Designing a minibinder for an IS200/IS605 family transposase from Saprospira

Target sequence: MPIDYIYIHIVWSTKNRHAVFSPEEMIKMSKIIDDIATKNKIFLLAVNGYKDHIHCLLQLKRSQSLSSIIQRLKGSSSFIYNKSVANEQKIQWQRGSFSESVQPEAVEKVIKYIRYQEHIHRNREFKFLDFKHWG

Starting binder: MKIKIYDLKDPKGKLSLRLIIESDGEIVYEVSVEVYEGDEMVADYLLNFEYSKEEFKKVAEKMVEVVKEEEPGVTEKLIELLKKAFEDFLSQ

Predicted structure:
Amino acid sequence: MPIDYIYIHIVWSTKNRHAVFSPEEMIKMSKIIDDIATKNKIFLLAVNGYKDHIHCLLQLKRSQSLSSIIQRLKGSSSFIYNKSVANEQKIQWQRGSFSESVQPEAVEKVIKYIRYQEHIHRNREFKFLDFKHWG
Amino acid sequence: MKIKIYDLKDPKGKLSLRLIIESDGEIVYEVSVEVYEGDEMVADYLLNFEYSKEEFKKVAEKMVEVVKEEEPGVTEKLIELLKKAFEDFLSQ
Repeated sequence: MPIDYIYIHIVWSTKNRHAVFSPEEMIKMSKIIDDIATKNKIFLLAVNGYKDHIHCLLQLKRSQSLSSIIQRLKGSSSFIYNKSVANEQKIQWQRGSFSESVQPEAVEKVIKYIRYQEHIHRNREFKFLDFKHWG
Repeated sequence: MKIKIYDLKDPKGKLSLRLIIESDGEIVYEVSVEVYEGDEMVADYLLNFEYSKEEFKKVAEKMVEVVKEEEPGVTEKLIELLKKAFEDFLSQ
């Protein structure tokens, strides 16, 4: 059985970037995504997120389609999550995602980044806005 | 920590873009290209990590390519404005 050292960091967001996940709800969604990955033989190294987005790090096999994996993780996770919450708490994902390969030596750093999402974002809460309009 | 927001519009097209970059001047922590039709966000291309400005140059090029490939309704003028917005950010 061939082994591929191909690591993909994937990020996607909630519809309109709505901040829909409390820490407890993010734990629930992350577990749902992890279970979907296991069931579909997707080797998911880390999954977590914060309020309005999800991070996944996976090891891609040469026989798998990345687009099919993303579609499966997004589609099934929202469906399963929504069965377990009230209508006002149902979520939608925003169309789009971004994928980037991760060098093997950087995998541990990305895993840590994903696992500690709440801590990372809490430290970045004070912001200044700078708007520019072009066109 | 600063958030730079570039609203990019082409009066000849139906779509517009919003580029959002969060950084502290040395490290880029978040980049998002939001695609709008009127007031409705129809797509979002988000990456959230910790990039030096040098690493971010490559990320910016990739994001331009992804938007161009995956959003055929985005005009050539908008792609040019997106490139210029990334260049403006990096020049600071």

Nothing here was measured: all structures and effects on binding are a model's predictions.

1. With the starting binder as the baseline, do M41→L and Y51→F make it stick better to the target?

Prediction: No, binding is much worse. L41 keeps methionine's contacts with target N16 and Q94. In the binder's loop, F51 lacks the hydroxyl that hydrogen-bonded to target E100, and nearby E50 leaves target Y113. The lost hydrogen bond is a plausible cause, though neither mutation is tested alone.

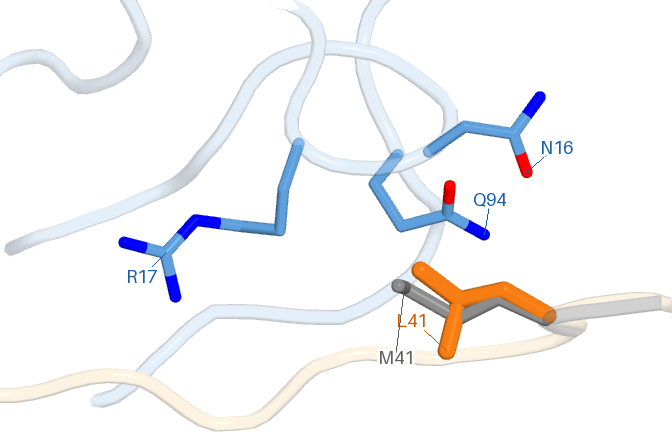
M41→L beside target N16, R17 and Q94, with the old side chain gray, the new one orange and target residues blue. Here and below, any dashes link polar atoms that lie close in one sampled model; only those that persist from model to model count as bonds in the text.

2. Does the mutant with D44→F, K62→Q and L81→D gain or lose affinity?

Prediction: It loses a great deal, and no reliable complex emerges. In the baseline, D44 on the binder's fourth strand hydrogen-bonds to target S13 and forms a salt bridge with target R17; phenylalanine can do neither. On the binder's helices, Q62 gives up the charge that paired with target E100, and D81 puts a charge where leucine lay against target W134.

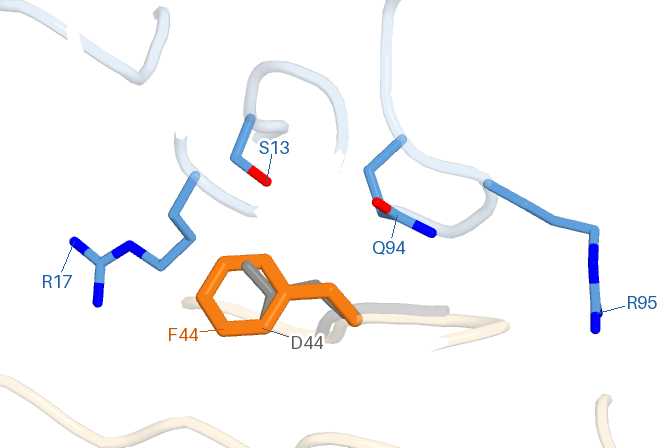
D44→F with target S13, R17, Q94 and R95.

3. After N48→S and K58→R, does binding go down?

Prediction: No, it goes up. On the fourth strand, S48 keeps a hydrogen bond to target Y113 while dropping asparagine's contact with target H55. Binder position 58 makes no lasting contact with either side chain, and the first strand loses some pairing with target F128. A smaller polar residue may fit better at 48, but the contacts do not explain the gain. Both mutations enter the baseline.

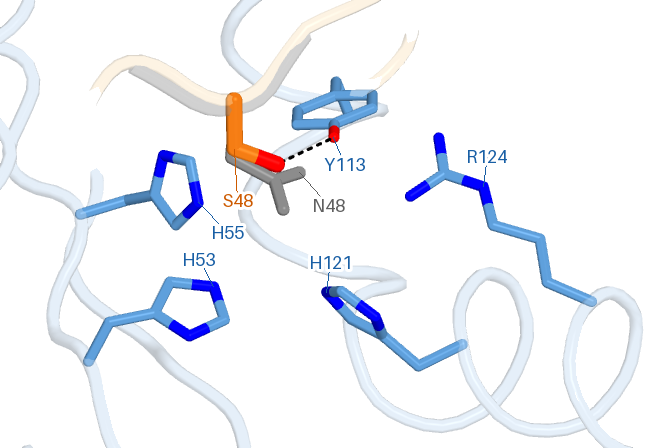
N48→S with target H53, H55, Y113, H121 and R124.

4. Is combining M41→F, A43→E and F49→M favourable for binding?

Prediction: No, it is strongly unfavourable, and the binder cannot be placed with confidence. Before the change, M41 lies against target N16, R17 and Q94, A43 against target R95, and F49 against target K109, V110 and Y113. A rigid ring at 41 or a larger residue at 43 might crowd the strand, but the effects cannot be separated.

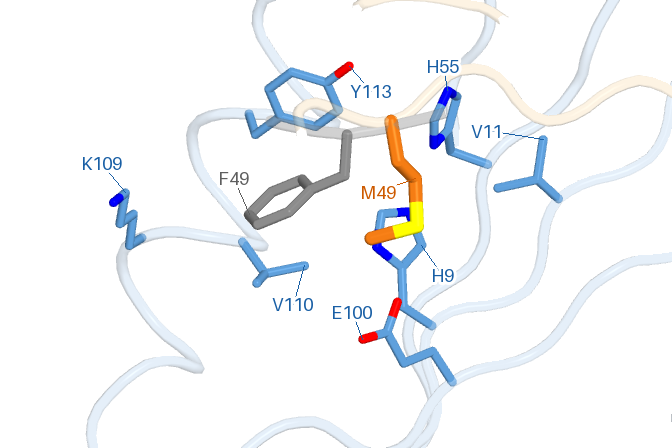
F49→M with nearby target residues, including K109, V110 and Y113.

5. Do D7→E and K77→E help the binder hold the target?

Prediction: No, binding stays roughly where it was. Neither position, on the first strand and second helix respectively, makes a persistent target contact in the baseline or the mutant. That may be why even a charge reversal is tolerated.

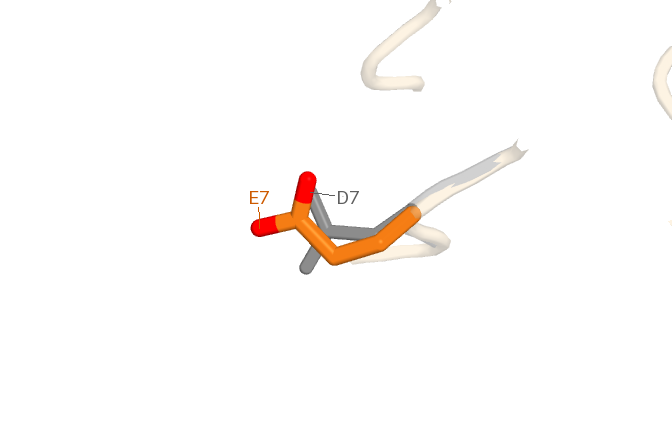
D7→E, with no target residue close enough to draw.

6. Is affinity gained or lost with D44→Y and L46→Y?

Prediction: Much is lost, and the binding mode becomes uncertain. Tyrosine at 44 removes the charge facing target R17. Binder L46 normally nestles among target V11, R17 and H53, where a bulky ring may not fit.

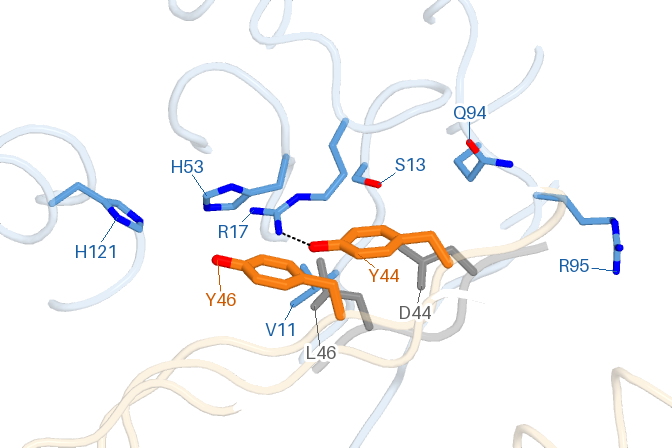
D44→Y and L46→Y with nearby target residues, including V11, S13, R17 and H53.

7. Does binding fall after E22→Y, A43→F and E70→N?

Prediction: Yes, steeply, leaving no dependable placement. Binder E22 and E70 only graze target R124 and R95 respectively, while A43 sits directly against that R95. Crowding by phenylalanine is one possible cause, and removing acids near arginines is another.

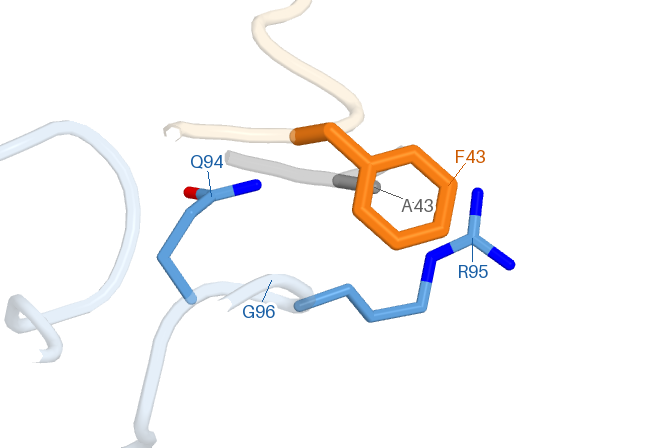
A43→F with target Q94, R95 and G96.

8. Are D44→M, Y45→F and F49→Q favourable together?

Prediction: No, they are highly unfavourable, and the model settles on no convincing complex. Methionine cannot reproduce aspartate's polar bonds to target S13 and R17. F45 retains the ring that lay over target G96, while Q49 removes the one beside target Y113. Losing D44 is a likely contributor, as in mutants 2 and 6.

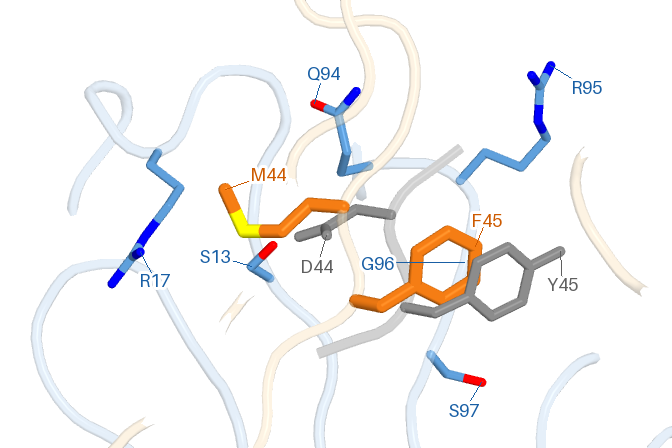
D44→M and Y45→F with nearby target residues, including S13, R17 and G96.

9. Do L46→A and L47→I tighten binding?

Prediction: No, they weaken it greatly. A46 only brushes target V11, R17 and F98 and no longer reaches target H53. I47 stays against target F98 and adds target H9. Shrinking 46 probably leaves a gap; together with mutant 6, this suggests that leucine's size suits the site.

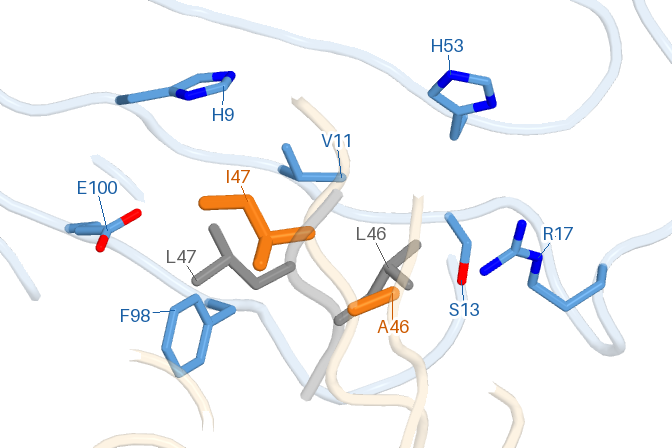
L46→A and L47→I with nearby target residues, including H9, V11, H53 and F98.

10. Does the E22→W, S48→L mutant gain or lose affinity?

Prediction: It loses affinity. On the second strand, W22 trades a glancing contact with target R124 for one with target F128. L48 presses against target H53 and H55 but cannot make serine's hydrogen bond to target Y113. The added nonpolar contacts apparently do not make up for the polar ones removed.

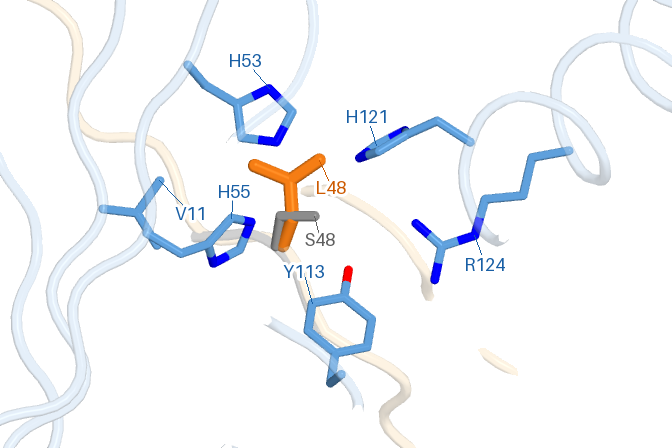
S48→L with nearby target residues, including H53, H55 and Y113.

11. Following E50→L and K62→I, does binding decrease?

Prediction: Yes, it decreases. L50 still touches target Y113 but loses the salt bridge to target R124. I62 rests on target F98, whereas lysine paired with target E100. Giving up these charge pairs could account for the decline.

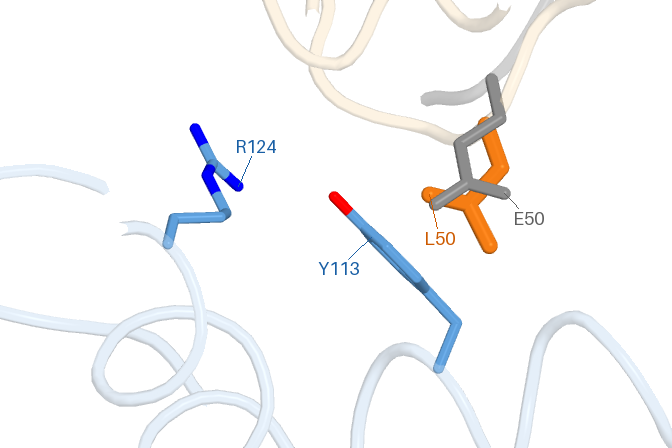
E50→L with target Y113 and R124.

12. Is the combination of M41→T, A43→Y and D44→T favourable?

Prediction: No, it is very unfavourable. T41 gains a hydrogen bond to target N16, and Y43 gains one to target R95. However, T44 keeps only its backbone bond to that arginine, losing target S13, R17 and Q94. Binder Y45 also leaves target G96, and binder E71 loses its salt bridge to target R95. The new bonds seem a poor exchange for this network.

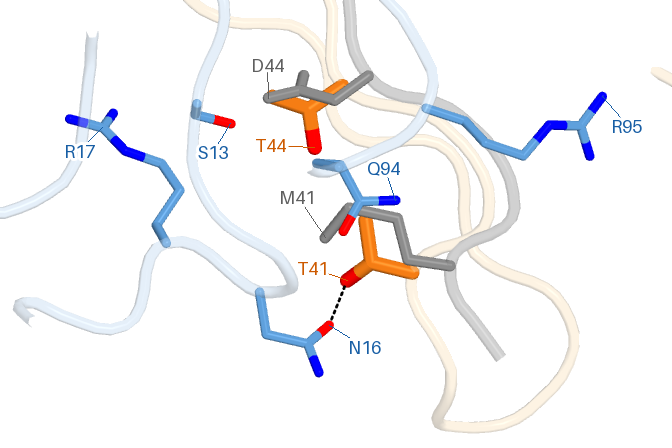
D44→T and M41→T with target S13, N16, R17, Q94 and R95.

13. Do E30→K, A43→K and D44→E improve the binder's grip?

Prediction: No, binding is far worse, with no trustworthy arrangement. On the third strand, K30 replaces a salt-bridge partner of target R17 with a like charge, and K43 puts another positive charge by target R95. Repulsion is plausible. E44 keeps the negative charge but is longer, and its own effect is unresolved.

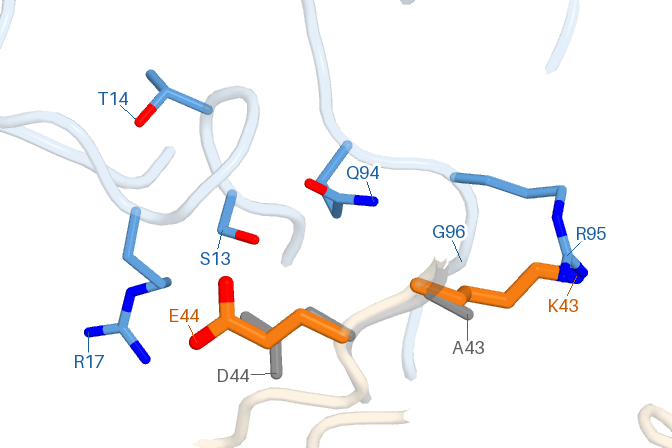
D44→E and A43→K, laid onto the baseline's pose, with nearby target residues including S13, R17 and R95.

14. Do F49→W and K62→M raise or lower affinity?

Prediction: Neither; affinity is about unchanged. W49 preserves phenylalanine's contacts with target K109, V110 and Y113. M62 swaps the salt bridge for close contact with target F98 and E100. That bridge therefore looks dispensable, which hints that E50→L matters more in mutant 11.

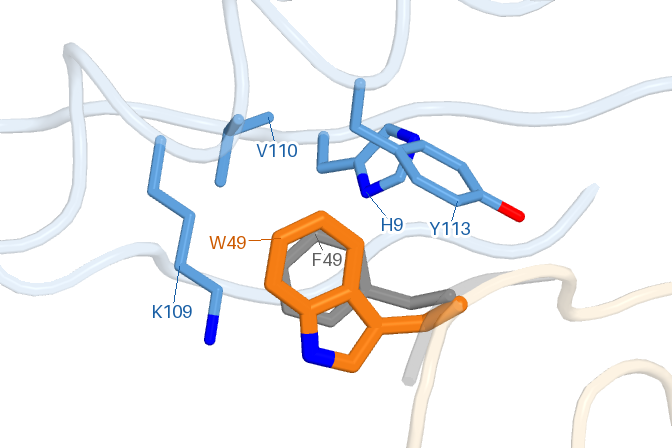
F49→W with target H9, K109, V110 and Y113.

15. After E30→H and E40→K, does binding drop?

Prediction: Yes, sharply. H30 makes only faint contact with target R17 in place of a salt bridge, and binder L46 loses touch with that arginine too. K40 loses glutamate's marginal contact with target K15. Both mutations make the binder less negative beside a positive target loop, which probably weakens the attraction.

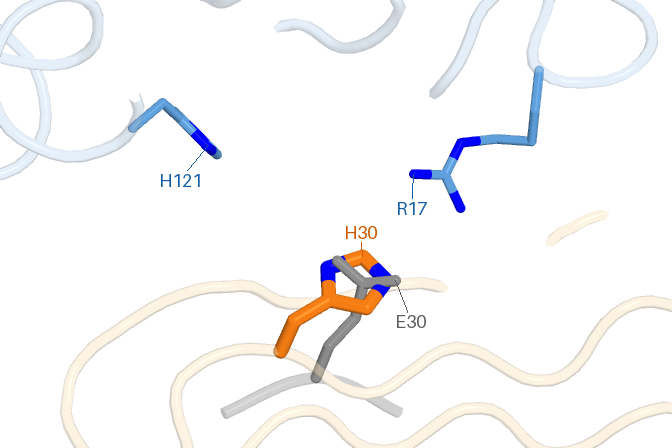
E30→H with target R17 and H121.

16. Are D39→E, L47→A and F49→R a favourable set?

Prediction: Yes, favourable. Binder loop position 39 has no stable target contact before or after, and A47 still touches target F98. R49 leaves target K109, V110 and Y113 to lie against target H9. The first strand regains pairing with target F128, but that also happens in weaker mutants, so the contacts leave the gain largely unexplained. All three mutations are kept.

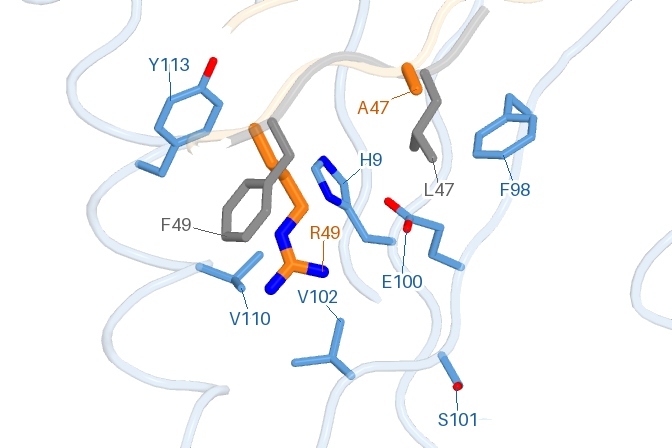
F49→R and L47→A with nearby target residues, including H9, F98, E100 and Y113.

The best design carries D39→E, L47→A, N48→S, F49→R and K58→R. It is predicted to bind far better than the start, with a confidently modelled interface.

Final binder: MKIKIYDLKDPKGKLSLRLIIESDGEIVYEVSVEVYEGEEMVADYLASREYSKEEFKRVAEKMVEVVKEEEPGVTEKLIELLKKAFEDFLSQ

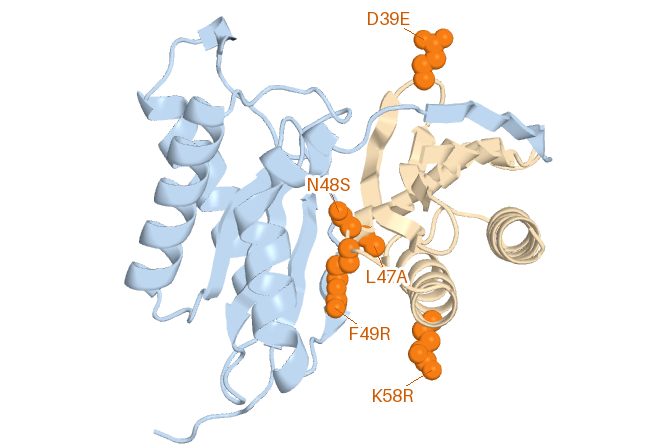
The final complex, with the target pale blue, the binder pale orange and side chains that differ from the start as orange spheres.

What does this target want? Every mutant combines mutations, so preferences at single positions are inferences.

The predictions favour a binder that pairs its first strand with target F126 to W134 and runs its fourth along target Q94 to F98. Binder L8, L81, K84, A85 and D88 surround target W134, while A47, V59, K62, M63 and V66 offer nonpolar surface to target F98.

The clearest preference is for acids at binder positions 30 and 44, facing target R17; every mutant that replaces D44 fares much worse. The predictions also favour methionine at 41, alanine at 43, leucine at 46, a small hydrogen-bonding residue at 48 for target Y113, glutamate at 50 and tyrosine at 51 for target E100. Positions 49 and 62 allow more variety, as 49 accommodates tryptophan or arginine and 62 methionine.

They disfavour positive charge near target K15, R17 and R95, bulky rings at binder positions 43, 44 and 46, shrinking L46, and exchanging the polar groups at 48, 50 and 51 for nonpolar ones.